Biochemist: Which surface of the copper chaperone PCu(A)C from Oceanospirillaceae does this antibody Fv cover?

The target: MKKLITLLSALTLSVSVFAEVEVNHPYARAVPPGQPNSAAFMMLKNHSSDAVALTSAESSVAKAVELHTHTQADGVMKMRRISEIDIAANTTVELKPGGHHIMLIGLNRNLAIDETIDLKLNFNDGSSQQLEVKVQDVMTAMSKKHSH

The starting design: VH: QVQLVQSGAEVKKPGSSVKVSCKASGGSFSDFAYGWVRQAPGQGLEWVGSVIAKDGTTNYARKFQGRVTITADKSSNIAYMELTSLRFEDTAVYYCAREMGYEYDGVIFNFIAGLAVWGQGTTVTVSS VL: QSALTQPPSASGSPGQSVTISCTGTYNDDKRLSSVSWYQQHAGKVPKLMIFEVSVRPSGVPDRFSGSKSGNTASLTVSGLQAEDEADYYCSSYDRSNGRYVFGGGTKLTVL

A model of the two together, with the target as the first chain:
């Protein structure tokens, strides 16, 4: 009786979170061949009355995927790993260039415009979302004509 | 605090050449790209070209292709711009500038993002 | 190659907001990307105010903001102050040839 109730309580917790984060306009930055890193950006909209956090992400195109923020000094933008991205109840958080973002570290293939990459988002409520993310020219048009 | 200090003003005749220097201090030189921008009297900013100090890769504006050479000397921390076959319309202030750097895990890498640190400018006057 | 079109002038009174546009024209490049904005006071060197469309360098007041919609980038100066009177230049990277291009500049007057 107690063991079953405990197991049901854990399952109930997992189910209550499915209500949850809407991902809008996910995209990844196209980068020139030989660049070791790229980034992914999106809007994270929390429809629930509870705060949720993005805690990790995964992609097959990178050796590591990290959550990052920036600091600046002397014309250098320093990227710094953070443990999570908080999404308050009924709010939207934007992951964007110069803000919080998902860093793709140690790319194992070229990211060309209009390709698609896999990206899995993991949240602190135990939920996850599997995305197909389009590679776009966010910072430059540098790959359009030159690469072809 | 990084600083870019440029060579002094030049007066040149048409058909001659000028070489402007840009010495970087207060930071790493070889990890950055350096751009050259000119401004003719009463006119706007015009990009001339750039060099990636680490490997010497250059890009030049089309109108200067064949007349400009931009170099970086890592041993002295000096970037150079040389403009040949000078014309009256080359009269301008020539600025050097260092591009923004991105750093991850102690490694600086460049994106073409913007010109963050500027030299004081070098006036080049072309007159007969 | 790609020209960037800016209005030659803009003006506002102290405390107002002013927006300066920067529109790309196509010759062999279809989009703005990696847009920067520079402020230049008379007789001074240019200063980077915005890079990567919307990111402020350290030390730039938050009343300066950048945005992009389609092929038009915008610099907005809110809470206009007398020291904001200057020339403003946009710049973009033309990937098709590996080159920067500058807009023609906008003279901002504070009335």
């Amino acid at each position: 009786m107690k063991k079953l109730i405990t197991l049901l309580s854990a399952l109930t917790l997992s189910v209550s979170v499915f209500a949850e984060v809407e991902v809008n306009h996910p995209y990844a930055r196209a980068v020139p061949p030989g660049q070791p890193n790229s980034a992914a950006f999106m809007m994270l909209k929390n429809h629930s009355s509870d705060a949720v956090a993005l805690t990790s992400a995964e992609s097959s195109v990178a050796k590591a995927v990290e959550l990052h923020t920036h600091t600046q000094a002397d014309g250098v933008m320093k990227m710094r790993r953070i443990s999570e991205i908080d999404i308050a109840a009924n709010t939207t958080v934007e992951l964007k260039p110069g803000g919080h973002h998902i860093m793709l570290i140690g790319l194992n293939r070229n990211l060309a415009i209009d390709e698609t990459i896999d990206l899995k988002l993991n949240f602190n409520d135990g939920s996850s979302q599997q995305l197909e993310v389009k590679v776009q020219d966010v910072m430059t048009a540098m790959s359009k004509k030159h690469s072809h | 605090q990084v600083q870019l200090v440029q060579s002094g003003a030049e007066v040149k005749k048409p058909g001659s050449s000028v070489k402007v220097s840009c010495k970087a201090s207060g930071g790493s030189f070889s990890d950055f790209a350096y751009g050259w921008v000119r401004q003719a009297p009463g006119q706007g900013l015009e990009w001339v070209g750039s060099v990636i100090a680490k490997d010497g890769t250059t890009n030049y504006a089309r109108k200067f292709q064949g007349r400009v050479t931009i170099t970086a000397d890592k041993s002295s921390n000096i970037a150079y711009m040389e403009l040949t076959s000078l014309r009256f319309e080359d009269t301008a202030v020539y600025y050097c500038a260092r591009e923004m750097g991105y750093e991850y895990d102690g490694v600086i890498f460049n994106f073409i993002a913007g010109l963050a640190v500027w030299g004081q400018g070098t006036t080049v006057t072309v007159s007969s | 190659q790609s020209a960037l079109t800016q209005p030659p002038s803009a003006s506002g009174s102290p405390g107002q907001s002013v927006t300066i546009s920067c529109t790309g024209t196509y010759n062999d490049d279809k989009r703005l990307s990696s847009v920067s904005w520079y402020q230049q006071h008379a007789g001074k060197v240019p200063k980077l105010m915005i890079f990567e469309v919307s990111v402020r360098p350290s030390g730039v007041p938050d009343r300066f903001s950048g945005s992009k919609s389609g092929n038009t980038a915008s610099l907005t100066v809110s809470g206009l102050q007398a020291e904001d009177e200057a020339d403003y230049y946009c710049s973009s990277y033309d990937r098709s040839n590996g080159r920067y291009v500058f807009g023609g500049g906008t003279k901002l007057t504070v009335l």

Structural biologist: Mainly the strands from E66 to M79 and the turn between them, plus loops around P97 and M139. Antibody residues carry H: or L: for heavy or light, target residues have no prefix, and numbering is sequential along each chain. Every structure and verdict on binding here comes from prediction, not measurement.

Biochemist: Judge the H:E103K mutant: does binding drop?

Structural biologist: Yes, predicted binding drops, so the starting design remains the current lead. H:E103 makes backbone hydrogen bonds with M77 and M79 and lies against K78. The mutant has no reliable placement, perhaps because K78 repels the new lysine.

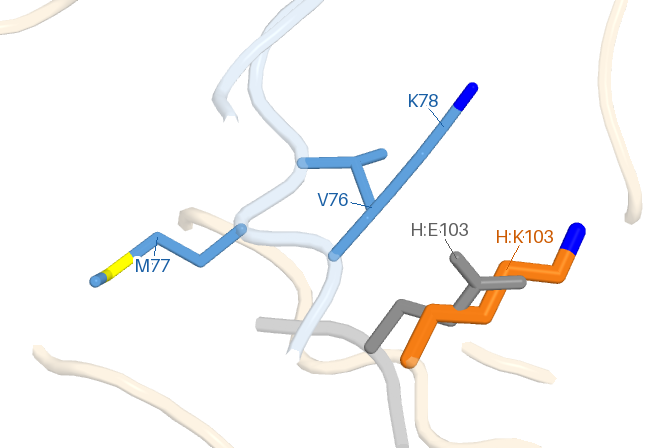
H:E103K near M77 and K78, with the old side chain gray, the new one orange and target residues blue. The close-ups each come from a single predicted structure, whose polar contacts are dashed; some don't hold up in repeat predictions, and the text doesn't count them.

Biochemist: Do H:I52D, H:G101S and H:F111W improve complementarity?

Structural biologist: Yes, modelled binding improves, and all three carry forward. H:F111 only grazes R29 and M139, whereas tryptophan, larger and with a ring NH, rests against R29, V31, P32 and Q35 and hydrogen-bonds to Q35. H:S101 keeps the backbone bonds to G75 and M77, and H:52 makes no lasting contact either way. The antibody shifts, bringing H:R95's light-chain namesake position, L:R95, near R29. Tryptophan plausibly helps, but no substitution is isolated.

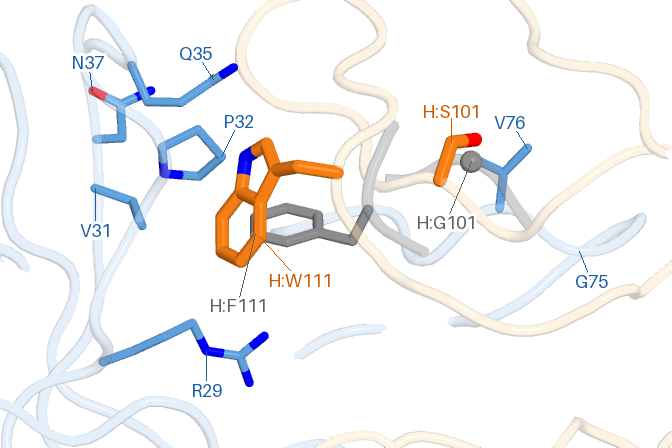
H:F111W and H:G101S near R29, P32, Q35 and G75.

Biochemist: Rate H:E99S, H:S101L and H:Y104E together: positive, negative or null for affinity?

Structural biologist: Strongly negative, the prediction says, with no dependable pose. In the current lead, H:Y104 hydrogen-bonds to E66 and nestles against H68, M103 and I105, H:S101 pairs with the target backbone, and H:E99 brushes G75. Glutamate beside E66 could be repelled, though the other substitutions may contribute.

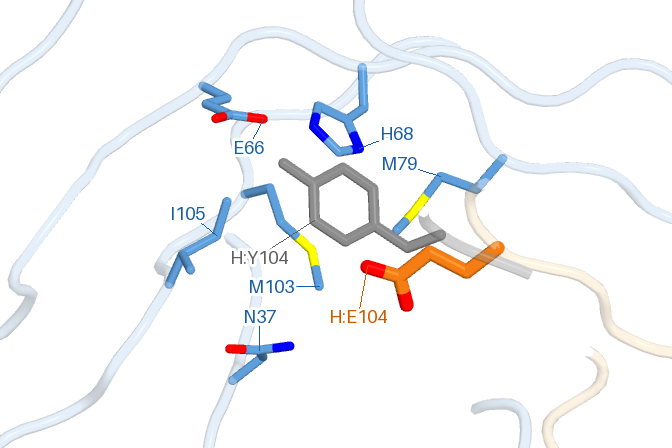
H:Y104E near E66, H68, M103 and I105.

Biochemist: Does binding drop with H:R98Y and H:Y104R?

Structural biologist: Yes, computed binding drops sharply. H:R98 ordinarily bonds to the backbone of D74, but this mutant cannot be placed with confidence. Although arginine at H:104 might pair with E66, it probably replaces the ring poorly against M103 and I105.

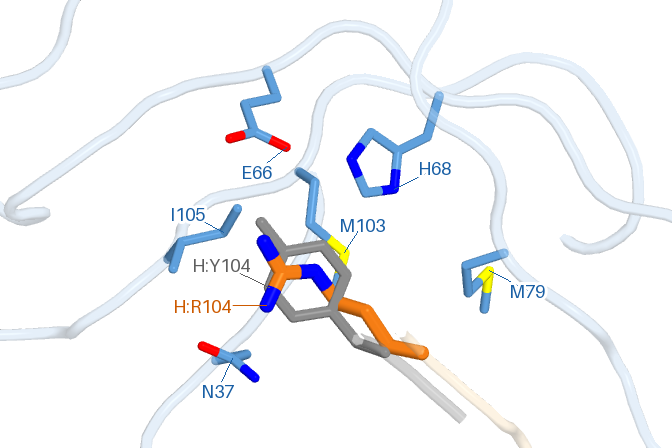
H:Y104R beside E66, M103 and I105.

Biochemist: Do H:S101D, H:Y104L and L:S58D improve the fit?

Structural biologist: No, predicted binding is far worse, and the pose is uncertain. Leucine lacks the hydroxyl that H:Y104 offers E66. The aspartates put charge where H:S101 meets G75 and M77 and where L:S58 meets Q72. Any of these could be costly.

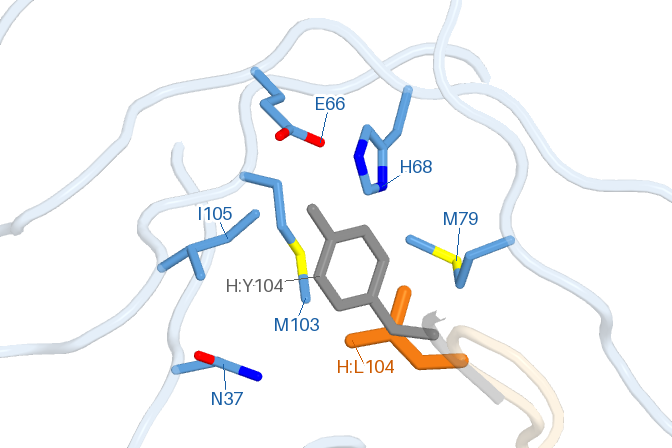
H:Y104L among E66, H68 and I105.

Biochemist: How would you rate H:M100L for affinity?

Structural biologist: Negative, most likely, going by the model. Methionine reaches G75 and M77, the shorter leucine only G75. The pose moves: H:V117 meets D74 and L:R95 meets D137, but H:W111 loses P32 and Q35, which may explain the decline.

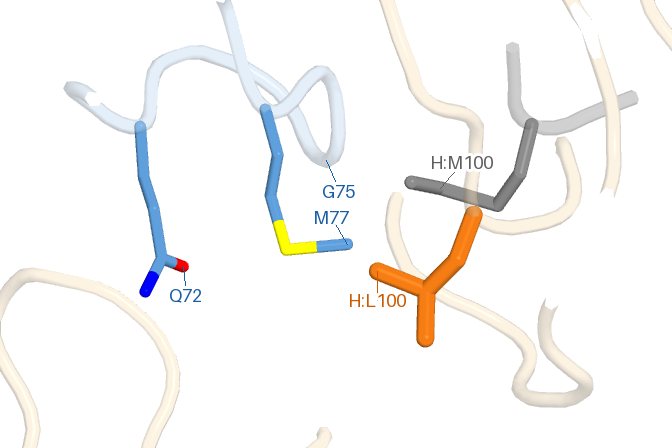
H:M100L near G75 and M77.

Biochemist: Judge H:F32N, H:M100F and H:Y102V: does binding fall?

Structural biologist: Yes, it is predicted to fall steeply. H:F100 spreads across Q72, G75, V76 and M77, but H:N32 gives up V76, and H:V102 keeps M79 while losing M77. As the antibody shifts, H:Y104 gains M79, H:F109 leaves P36, and H:W111 leaves V31 and P32. The scattered losses apparently outweigh the gains.

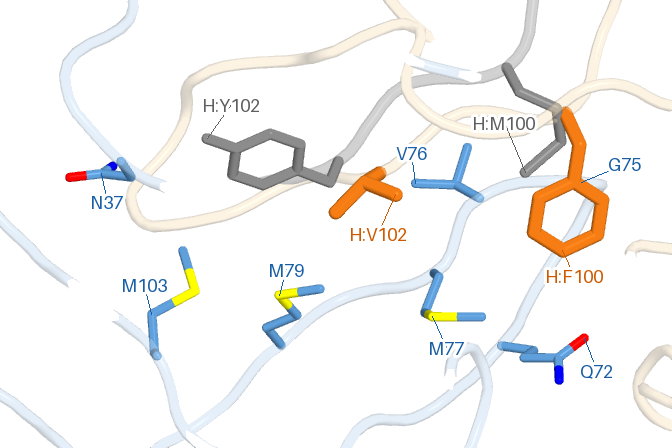
H:M100F and H:Y102V near V76, M77 and M79.

Biochemist: Does L:R95V improve complementarity?

Structural biologist: Yes, computed binding improves, making this the current lead. Arginine puts a positive charge near R29; valine instead settles against nonpolar A30, V31, P32 and I113. L:V53 and L:K68 also engage V138, while H:V2 leaves D74. Relief of charge repulsion is a likely reason.

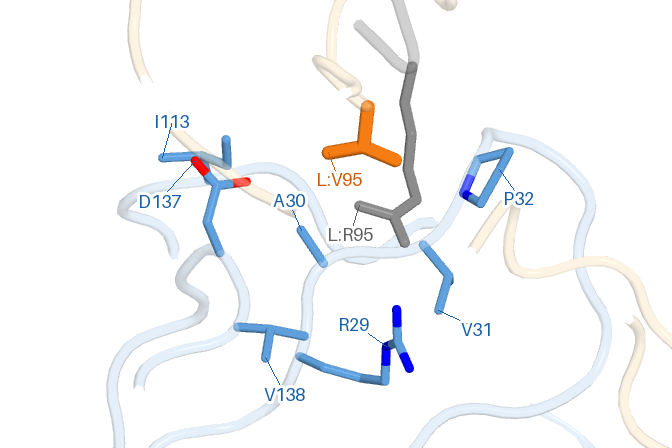
L:R95V near R29, A30, V31, P32 and I113.

Biochemist: Is H:R98Y with H:Y102A positive, negative or null?

Structural biologist: Negative for predicted affinity. H:Y98 preserves the bond to D74, but H:A102 retains only M79 of the tyrosine's methionine partners. H:I112 picks up M77 and L:K68 bonds to M139, seemingly without making up for the missing ring.

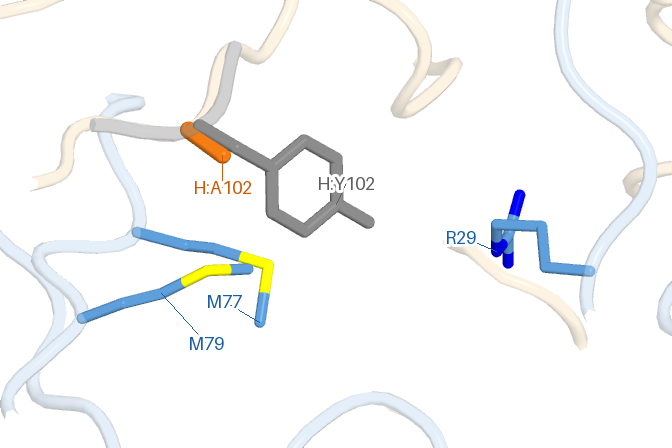
H:Y102A beside M77 and M79.

Biochemist: Take H:Y102W, L:S33A and L:V95N: does binding drop?

Structural biologist: No, it holds about steady in the model, and the current lead stays. Tryptophan covers M77 and M79 as tyrosine does, and alanine, like serine, touches D137. L:N95 trades the valine's contacts for a glancing one with A30, while H:M100 gains M77. The effects may be small or may cancel.

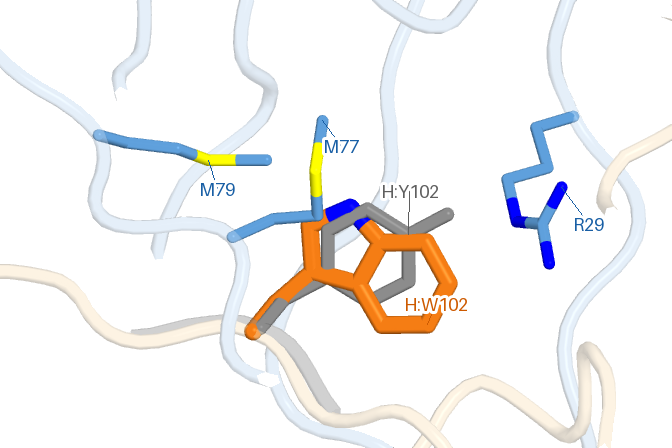
H:Y102W beside M77 and M79.

Biochemist: Do H:M100L and H:A113S together improve the fit?

Structural biologist: Yes, predicted binding improves, and both are kept. Methionine here rests on G75 and V76, while leucine only skims G75 and M77. H:S113 just reaches R29, where alanine has no stable contact. H:W111 gains a backbone hydrogen bond to R29, though L:V95 loses A30, V31 and P32. Since H:M100L alone hurts an earlier lead, the serine or the changed background probably makes the difference.

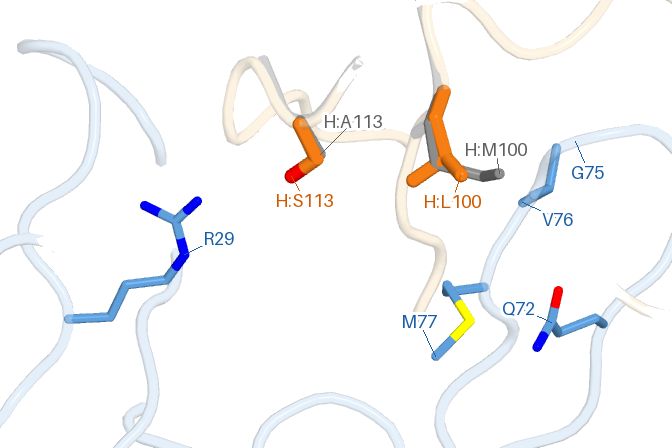
H:M100L and H:A113S near R29, G75 and M77.

Biochemist: Rate H:I112G for affinity.

Structural biologist: Positive, by the prediction, and it joins the current lead. Glycine gives up the isoleucine's contact with P32, but L:Y93 now meets P32, L:V95 regains A30, and L:S33 hydrogen-bonds to D137. L:S33, L:V35 and L:V53 release M139. Removing bulk may let the light chain reseat.

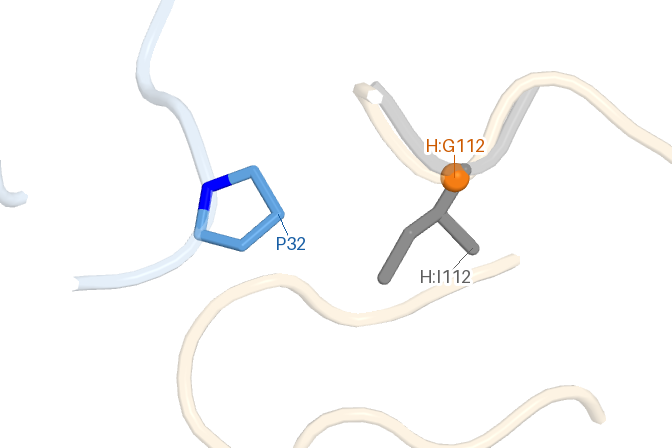
H:I112G next to P32.

Biochemist: Judge H:S113K: does binding drop?

Structural biologist: Yes, modelled binding drops greatly. Serine only brushes R29; lysine presses its like charge against it, while forming a salt bridge and hydrogen bond with D137. L:R31 loses its own bridge to D137, H:F109 loses N37 and L:F51 loses Q72, despite new contacts elsewhere. I infer that repulsion and competition for D137 outweigh the gains.

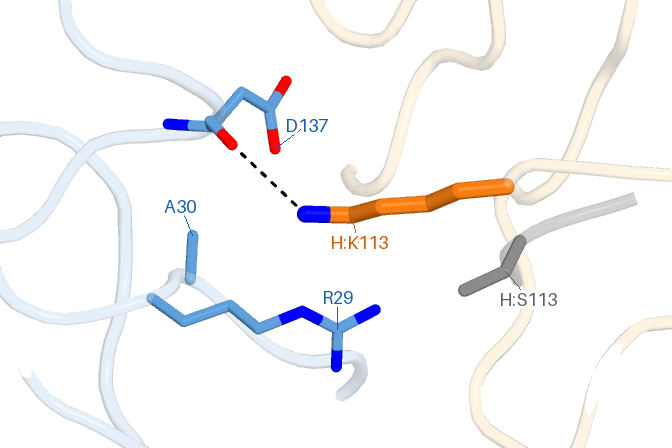
H:S113K near R29 and D137.

Biochemist: Do H:Y102E, L:E52R and L:V95D improve complementarity?

Structural biologist: No, expected binding is much worse, and no trustworthy pose emerges. L:E52 forms a salt bridge with R29, which arginine would oppose. The other substitutions put acids where H:Y102 meets M77 and M79 and where L:V95 meets A30, V31 and P32. Each is a plausible cause.

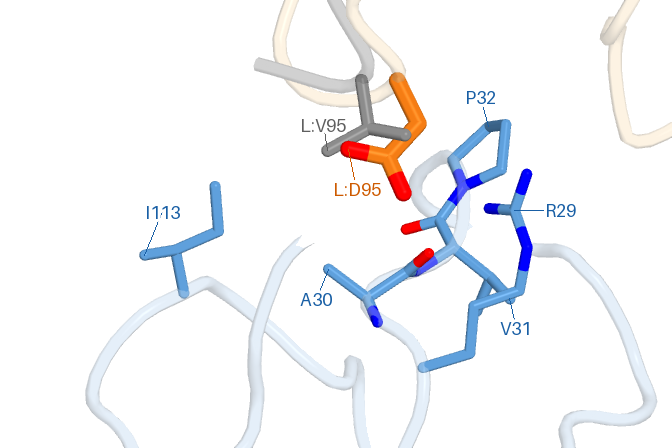
L:V95D, overlaid on the current lead's pose, near A30, V31 and P32.

Biochemist: Which design comes out best?

Structural biologist: The one carrying H:I52D, H:M100L, H:G101S, H:F111W, H:I112G, H:A113S and L:R95V. It is predicted to bind far better than the start, with a confidently modelled interface.

Its sequence: VH: QVQLVQSGAEVKKPGSSVKVSCKASGGSFSDFAYGWVRQAPGQGLEWVGSVDAKDGTTNYARKFQGRVTITADKSSNIAYMELTSLRFEDTAVYYCARELSYEYDGVIFNWGSGLAVWGQGTTVTVSS VL: QSALTQPPSASGSPGQSVTISCTGTYNDDKRLSSVSWYQQHAGKVPKLMIFEVSVRPSGVPDRFSGSKSGNTASLTVSGLQAEDEADYYCSSYDVSNGRYVFGGGTKLTVL

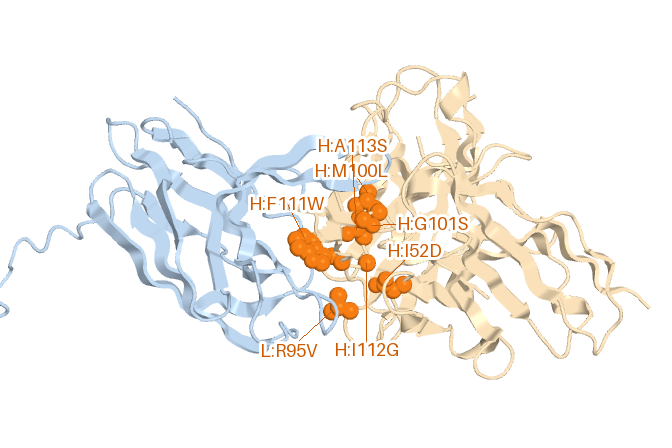
The final complex, with the target pale blue, the antibody pale orange and side chains that differ from the start as orange spheres.

Biochemist: What does this target want from a binder?

Structural biologist: The predictions favor a CDR-H3 whose backbone at H:101 and H:103 pairs with G75, M77 and M79, with aromatic side chains around it. That means tyrosine, or perhaps tryptophan, at H:102 over the methionines, tyrosine at H:104 between E66 and I105, H:F109 by P36, and tryptophan at H:111 against R29, V31 and N37. These preferences rest on contacts and combined substitutions.

Near R29, they favor acidic L:E52, an uncharged residue such as valine at L:95, and small residues at H:112 and H:113, with L:R31 and L:S33 holding D137. They disfavor positive charge beside R29 or K78, and designs lacking the ring at H:102 or H:104.